# A three-helix minibinder against a phage tail protein

Target, a Burkholderiaceae phage tail protein or one domain of it: MTDTKAEITKRLAVLVGLEVSWVSHAGDMLTMQFGPQRRHTLRGREREDGAWALHVQCDWRIERDGRAASSREDLRGADEKAHDTATRLHGMLVGQGPIKVEKLSAYDTGGMVIVLSRGYRLEVVPDGIEDDEDWRFFAPGIDAAHLVIEGGKVAAESFD

Starting binder, 64 residues: MLAAIIKAAKAAAKERGQRLEDYFSEADMDSPETFREVFDDVVREVFGMDPDDFYREVRRRARR

Computed backbone of the complex, before any changes:
């Protein structure tokens, strides 16, 4: 039940068949959303979020047809450059028509792969630093536990 | 620096039994002006800290 690979696989299974619906960033953290964008209120502000969100604070890479398209390094440096990268990725994964999750797999080391349609593939590889969050997966606006990978392992808060 | 701030904020929220993501949407994170305004309010009202003290601690840790 606390198998890292099995827990990640179980929690992310909901993504299969959903579209990538948003791509952005905060600093060098990649953010992605999946499923239809829905309006909700957050601390008095009206916002839109997909059904599911992924925040990545560790190493990642995106390929298309087996060739490199982007990686974590593209979000490093000046915020303007990171913003340009996120805008380009949004255009590729959201703006060019539907990109759907086809399958996913996970690693015992806390990483995972999301295979997307049109030849896209996202790989997330934990940095594995103790007490540091690598990535998390959650349903925005829903009072349910976030899946949190910390130090390459499923963090205890994932079961709250 | 923003990456360090986000990591520190997630940790501070966790210490208080909170989740940073309950207070921010991705639209808030995509706007530098909106991010700072919302973030300072969260530091004050949810973490109970002076934002300047929070940023000073983040800068101190980043030098390590």
């Amino acid at each position: 039940m606390t198998d890292t690979k099995a827990e990640i696989t179980k929690r992310l299974a909901v993504l299969v068949g959903l579209e990538v619906s948003w791509v952005s960033h905060a600093g060098d953290m990649l953010t992605m959303q999946f499923g239809p964008q829905r309006r909700h209120t957050l601390r008095g502000r009206e916002r839109e979020d997909g059904a599911w969100a992924l925040h990545v604070q560790c190493d990642w890479r995106i390929e298309r047809d087996g060739r490199a398209a982007s990686s974590r390094e593209d979000l490093r440096g000046a915020d303007e450059k990171a913003h340009d990268t996120a805008t380009r990725l949004h255009g590729m994964l959201v703006g060019q028509g539907p990109i759907k999750v086809e399958k996913l797999s996970a690693y015992d080391t806390g990483g995972m792969v999301i295979v997307l349609s049109r030849g896209y593939r996202l790989e997330v590889v934990p940095d594995g630093i103790e007490d540091d969050e690598d990535w998390r997966f959650f349903a925005p606006g829903i009072d349910a536990a976030h899946l949190v990978i910390e130090g390459g392992k499923v963090a205890a808060e994932s079961f709250d | 620096m923003l990456a360090a701030i986000i990591k520190a904020a997630k940790a501070a929220a966790k210490e208080r039994g909170q989740r940073l993501e309950d207070y921010f949407s991705e639209a808030d994170m995509d706007s530098p002006e909106t991010f700072r305004e919302v973030f300072d309010d969260v530091v004050r009202e949810v973490f109970g800290m002076d934002p300047d003290d929070f940023y000073r601690e983040v800068r101190r840790r980043a030098r390590r």

The site lay mostly on the target's strands and loops. The binder's first helix ran from target Ala26 and Met29 toward Glu133 and Glu157. The following loop met target Arg136, Phe138 and His146, while helices 2 and 3 approached target Arg43, Arg45 and Arg47. Every structure and outcome here reflects a computed prediction of the interface, not a laboratory measurement.

## The central loop and its flanking helices

The predicted consequence of p.Tyr23Asp/p.Phe24Tyr was much weaker binding than the starting design's. Binder Tyr23 had packed against target Arg43 and hydrogen-bonded through its backbone to Arg45, while binder Phe24 only grazed Leu42 and Arg45. The mutant could not be placed reliably, so neither swap could be singled out.

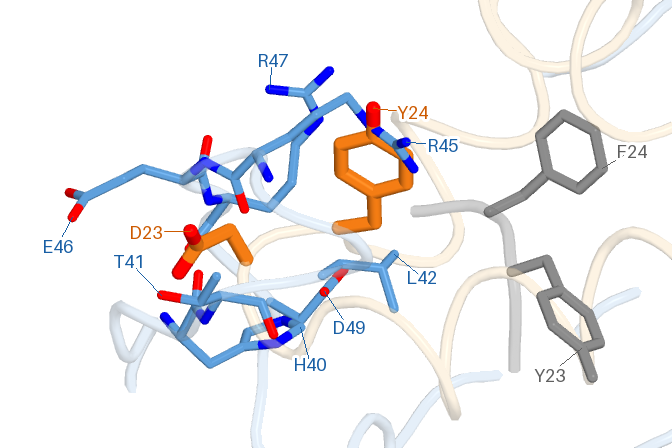
Swaps p.Tyr23Asp/p.Phe24Tyr, laid onto the earlier pose near target Leu42, Arg45 and Arg47, with old side chains gray, new ones orange and target residues blue. Each close-up shows one of several predicted models, with close polar atoms joined by dashes; the description keeps to bonds found in a majority of the models.

The modelled interaction of the p.Lys14Arg/p.Glu26Asn mutant gained strength over the starting design. In helix 1, binder Arg14 still lay against target Glu157, though without the lysine's salt bridges. In helix 2, Glu26 had hydrogen-bonded to target Thr31; Asn26 instead packed on Trp22 and bonded to Gln33, Gln37, Glu48 and Asp49. A neutral amide, both donor and acceptor, may have suited this partly acidic patch, although the swaps were not separated. Both were carried forward.

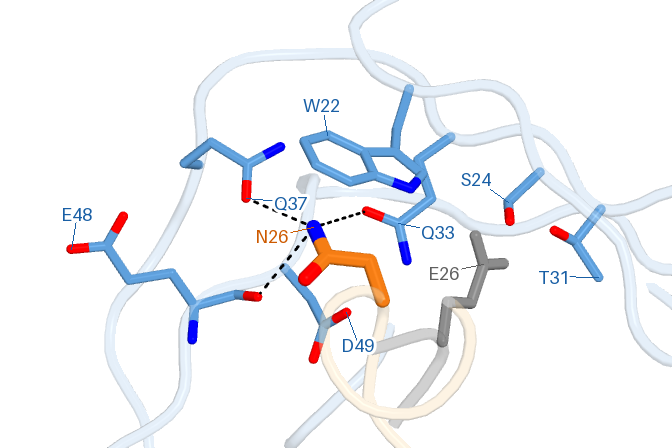
Swap p.Glu26Asn, with target Trp22, Thr31, Gln33, Gln37, Glu48 and Asp49.

At first glance, p.Asn26Pro seemed to hurt predicted binding badly. Proline touched target Trp22 and Gln33 but, lacking both a side-chain amide and a backbone NH, kept none of the asparagine's hydrogen bonds. Binder Arg19 and Asp22 also lost their bonds to target His146, suggesting that the disturbance reached the loop.

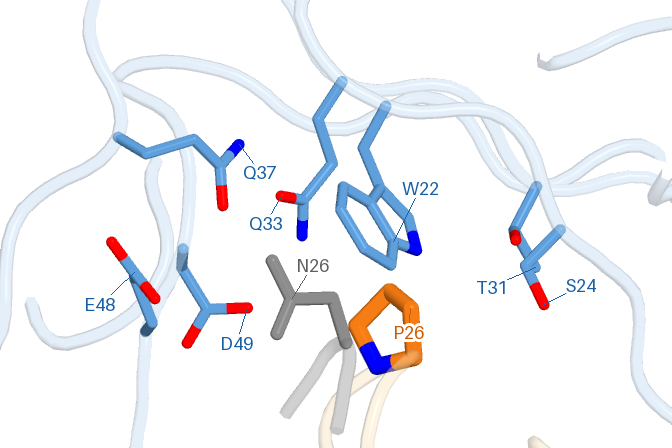
Swap p.Asn26Pro, with target Trp22, Gln33, Gln37, Glu48 and Asp49.

Introducing p.Ala12Glu/p.Phe24Val/p.Asn26Gln/p.Asp30Ser sharply lowered predicted affinity. No dependable pose emerged. Of the replaced binder residues, only Asn26 had made substantial contacts. The longer glutamine may have misplaced the amide, but the other swaps could also have been responsible.

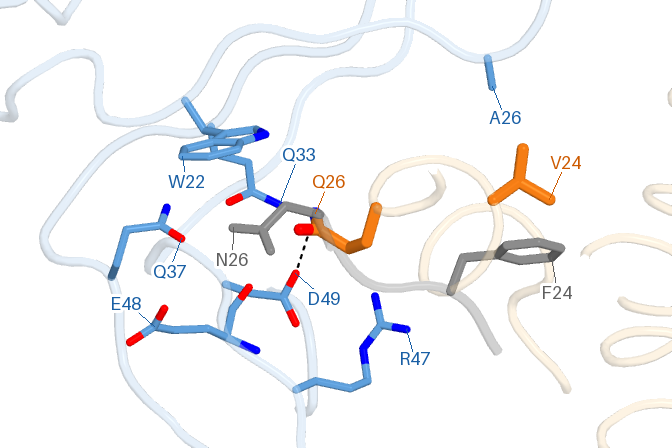
Swaps p.Asn26Gln and p.Phe24Val, with target Trp22, Gln33, Arg47 and Asp49.

Following p.Leu2Ile/p.Arg19Trp/p.Tyr23Phe/p.Pro32Asp, the binder was predicted to bind far more weakly, and its placement became uncertain. Binder Arg19 had formed a salt bridge with target Asp143 and hydrogen bonds to Ala144 and His146, a network that tryptophan could hardly reproduce. However, binder Leu2, Tyr23 and Pro32 had also touched the target, so the cause remained open.

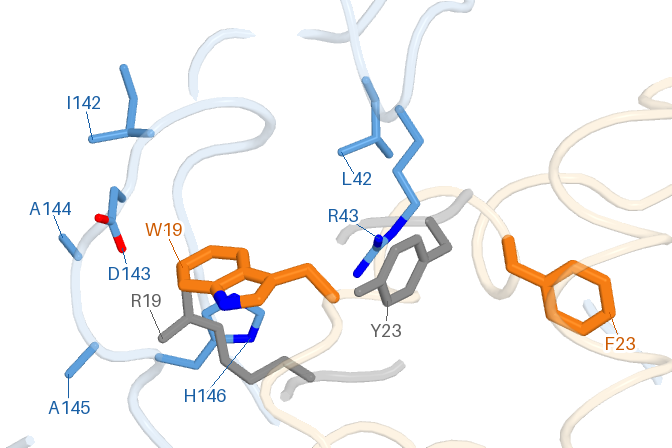
Swaps p.Arg19Trp and p.Tyr23Phe, with target Arg43, Asp143, Ala144 and His146.

## The acidic edge and the arginine-rich surface

The computed consequence of p.Arg14Asp was weakened binding. Where binder Arg14 had rested against target Glu157, aspartate set one negative charge beside another, and the binder loop lost its hydrogen bonds to target His146. Repulsion probably outweighed a regained salt bridge between binder Asp28 and target Arg45.

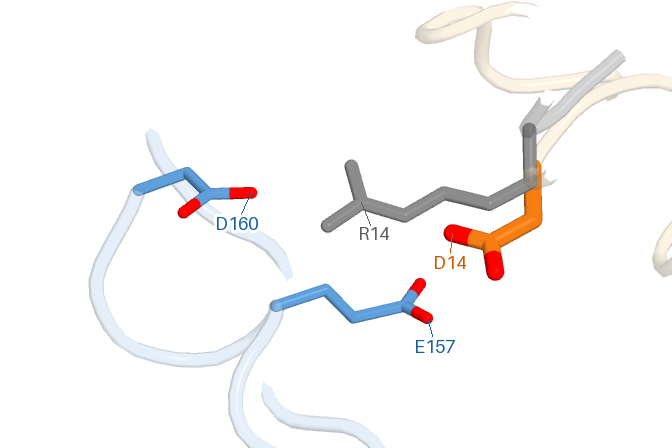
Swap p.Arg14Asp, with target Glu157 and Asp160.

The predicted interaction of the p.Phe24Trp/p.Ser25Ala/p.Val42Tyr/p.Glu45Ser mutant lost much strength against the best design so far. No clear binding arrangement was found. The swaps removed the hydroxyl with which binder Ser25 bonded to target Arg47 and the charge with which binder Glu45 paired with Arg43. They also added bulk at positions 24 and 42, and any of these changes might have mattered.

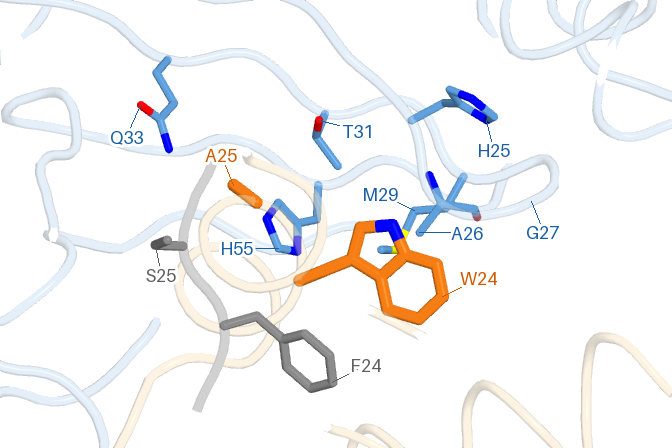
Swaps p.Ser25Ala and p.Phe24Trp, laid onto the earlier pose near target Ala26, Met29, Thr31 and His55.

On a quick assessment, p.Ala3Ser/p.Arg14Lys/p.Ala27Ile/p.Ser31Asp appeared to do severe harm to predicted binding. Binder Ala3, Ala27 and Ser31 had only brushed the target, and lysine preserved the positive charge that had faced target Glu157. These contacts did not explain why the mutant lacked a reliable pose.

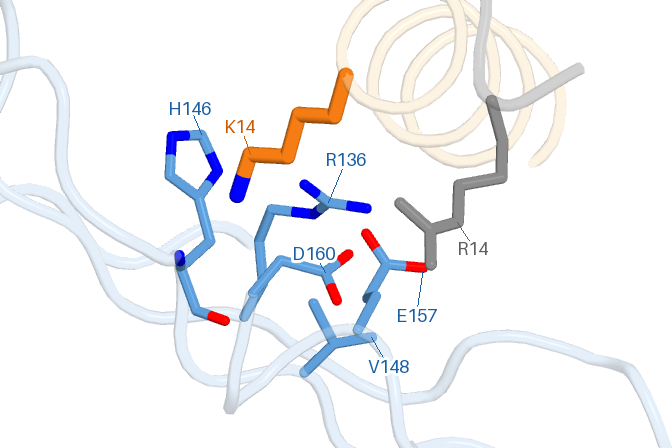
Swap p.Arg14Lys, laid onto the earlier pose near target His146, Glu157 and Asp160.

Introducing p.Glu21Lys greatly reduced the expected affinity. From the loop, binder Glu21 had packed against target His55, Arg136 and Phe138 and formed a salt bridge with Arg136. The mutant had no convincing pose. Although target Glu133 was also close, this lone charge reversal suggested that pairing with the arginine mattered more.

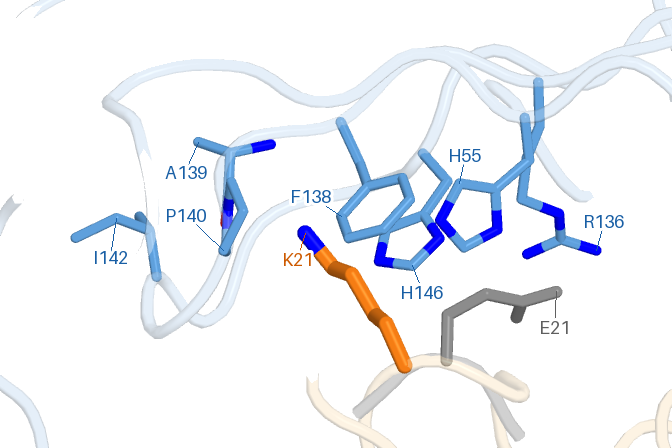
Swap p.Glu21Lys, laid onto the earlier pose near target His55, Arg136, Phe138 and His146.

After p.Val42Trp, modelled binding was much weaker. Binder Val42, in helix 3, had packed against target Arg43, whereas tryptophan made no lasting target contact. Binder Ser25 also lost its hydrogen bond to target Arg47, which bonded to the backbone of binder Tyr23 instead. The large ring apparently could not use the valine's niche.

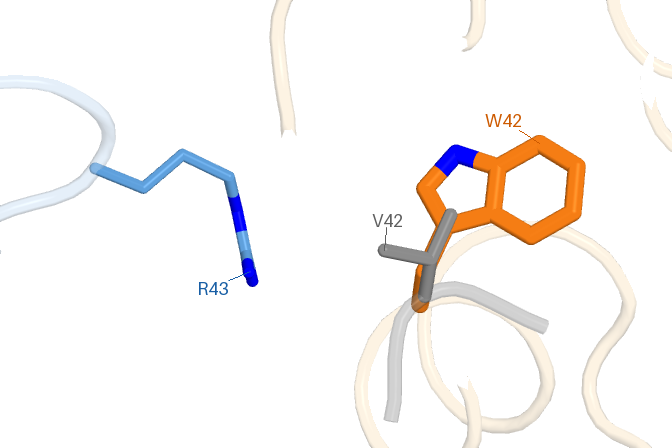
Swap p.Val42Trp, with target Arg43.

## Helices 1 and 2 across the strands

The predicted consequence of p.Asp30Trp was greatly weakened binding. Binder Asp30, in helix 2, had made only glancing contact with target Trp22 and His83, yet the mutant could not be positioned with confidence. Light contact evidently did not guarantee tolerance of a large aromatic group, though the contacts gave no mechanism.

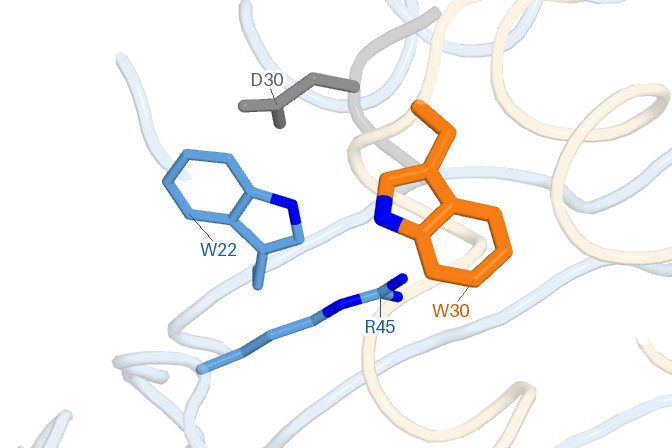
Swap p.Asp30Trp, with target Trp22 and Arg45.

The computed interaction of the p.Arg14Glu mutant fell far below that of the best design so far. Like aspartate, glutamate placed a negative charge near target Glu157, and the binder loop again lost its hydrogen bonds to target His146. Both acids failing at this position supported repulsion as the cause.

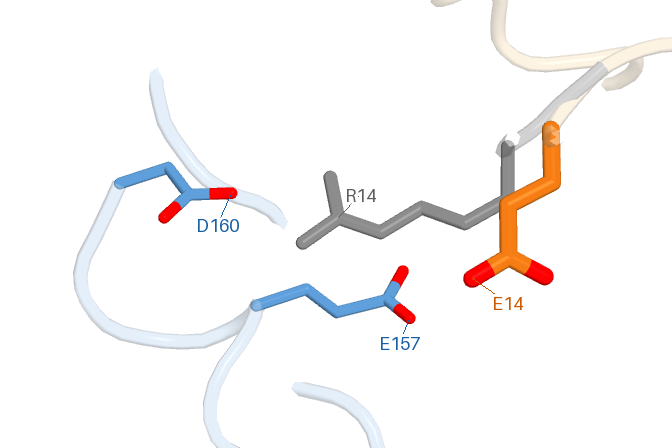
Swap p.Arg14Glu, with target Glu157 and Asp160.

A first look at p.Leu2Ile/p.Lys10Arg/p.Asp22Asn/p.Phe24Val indicated improved predicted binding. Binder Arg10 kept the lysine's salt bridge to target Glu133, hydrogen-bonded to His55 instead of Gln57, and packed against Arg136 despite their like charges. The broad guanidinium group may have suited this mixed surface. Binder Ile2 reached target Ala26 as well as Gly27, Asn22 gave up the bond to His146, and Val24 remained peripheral. No swap could be credited alone, and all four were carried forward.

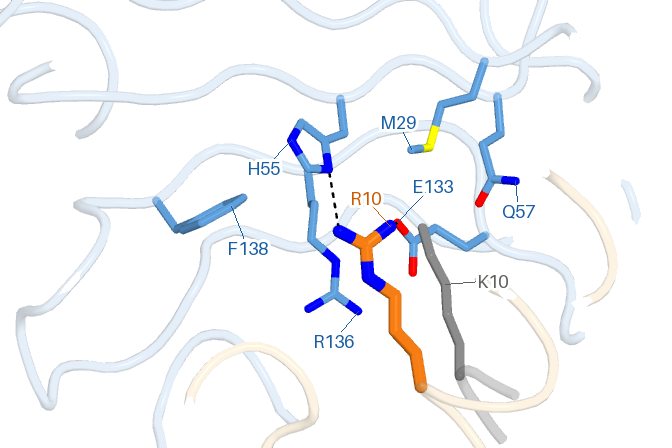
Swap p.Lys10Arg, with target His55, Gln57, Glu133 and Arg136.

Introducing p.Asp30Lys steeply lowered predicted affinity. In the new best design so far, binder Asp30 hydrogen-bonded to target Ser24. Lysine lay against target Trp22 instead, and binder Asn26 lost its bond to Asp49. Taken with the tryptophan result, this suggested a preference for a short hydrogen-bond acceptor at position 30.

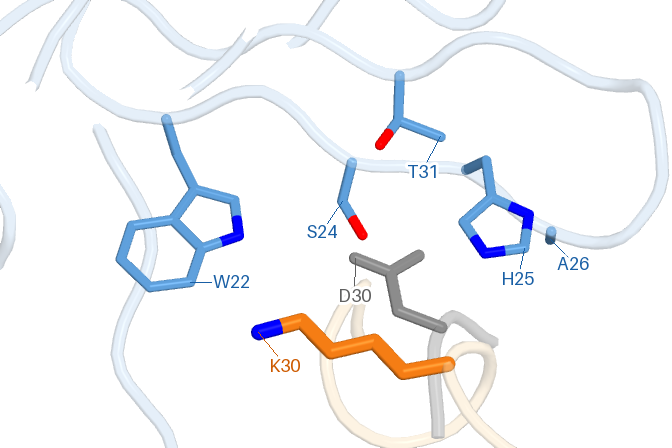
Swap p.Asp30Lys, with target Trp22, Ser24 and Thr31.

Following p.Arg10Glu/p.Arg19His/p.Asn26Thr/p.Val38Tyr, the binder shifted on the target and was expected to bind far more weakly. Binder Glu10 faced target Glu133 with a like charge, and His19 lacked the arginine's salt bridge to Asp143. Binder Thr26 kept a hydrogen bond to target His55 but not to Asp49, while Tyr38 packed against Arg43 and Arg45. The lost charge pairs were plausible causes, but neither was tested alone.

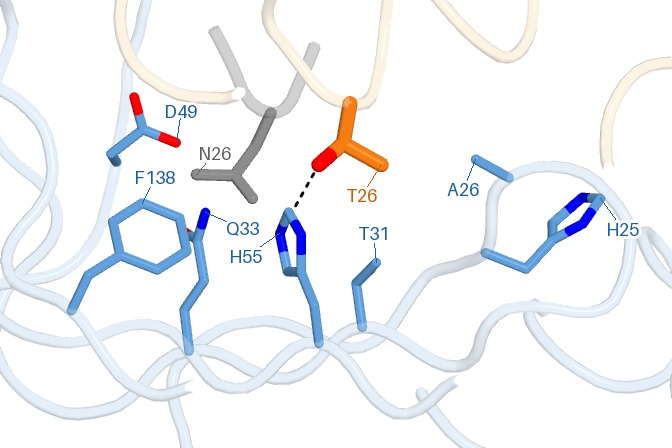
Swap p.Asn26Thr, with target Thr31, Gln33, Asp49 and His55.

The modelled consequence of p.Asn26Pro, applied to the current best design so far, was strengthened binding. Binder Asn26 had been hydrogen-bonding to target Asp49 and His55. Proline packed against Asp49, Phe138 and Pro140, while the backbone of binder Ala27 took up a bond to Asp49 and binder Asp30 switched from target Ser24 to Thr31. Proline often suits the start of a helix, but the same swap had failed earlier, when it faced target Trp22 and Gln33. The intervening swaps had probably let its ring reach a more hydrophobic seat. It was retained.

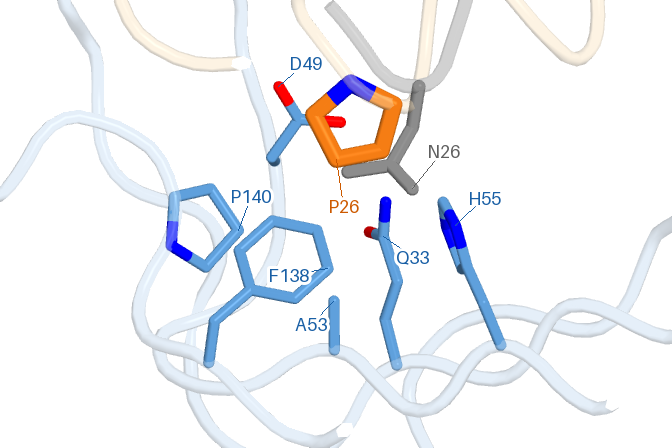
Swap p.Asn26Pro, with target Asp49, His55, Phe138 and Pro140.

## What the target wants

The best design overall carried p.Leu2Ile/p.Lys10Arg/p.Lys14Arg/p.Asp22Asn/p.Phe24Val/p.Glu26Pro. Its interface was predicted with confidence, and its computed binding was far better than the starting design's.

Final binder: MIAAIIKAARAAARERGQRLENYVSPADMDSPETFREVFDDVVREVFGMDPDDFYREVRRRARR

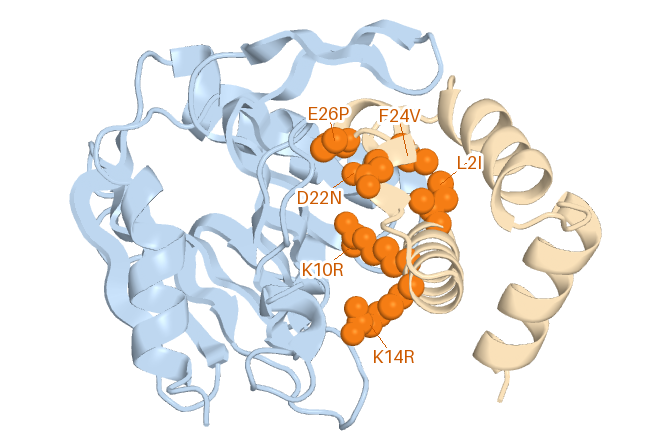
The final complex, with the target pale blue, the binder pale orange and side chains differing from the start as orange spheres.

The predictions favored a binder whose charges alternated to match the target's. Binder Lys7, Arg10, Arg14 and Arg19 paired with target Asp132, Glu133, Glu157 and Asp143, respectively. Binder Glu21 paired with target Arg136, Asp28 with Arg45 and Arg47, and Asp41 with Arg43. Single swaps supported the charges at positions 14 and 21 most directly.

The favored design also packed aliphatic residues at binder positions 2 and 6 against target Ala26, Gly27 and Met29, and laid Tyr23 and Val38 against the target's arginines. Position 30 favored the short, polar aspartate. At position 26, the predictions preferred asparagine to proline beside target Trp22 and Gln33, but proline once it could reach Phe138 and Pro140.

They disfavored acids at binder position 14, lysine at 21 or 30, and tryptophan at 30 or 42. They also cautioned against discarding a swap on one result: Ile2, Val24 and Pro26 each appeared in a much poorer mutant before entering the best design.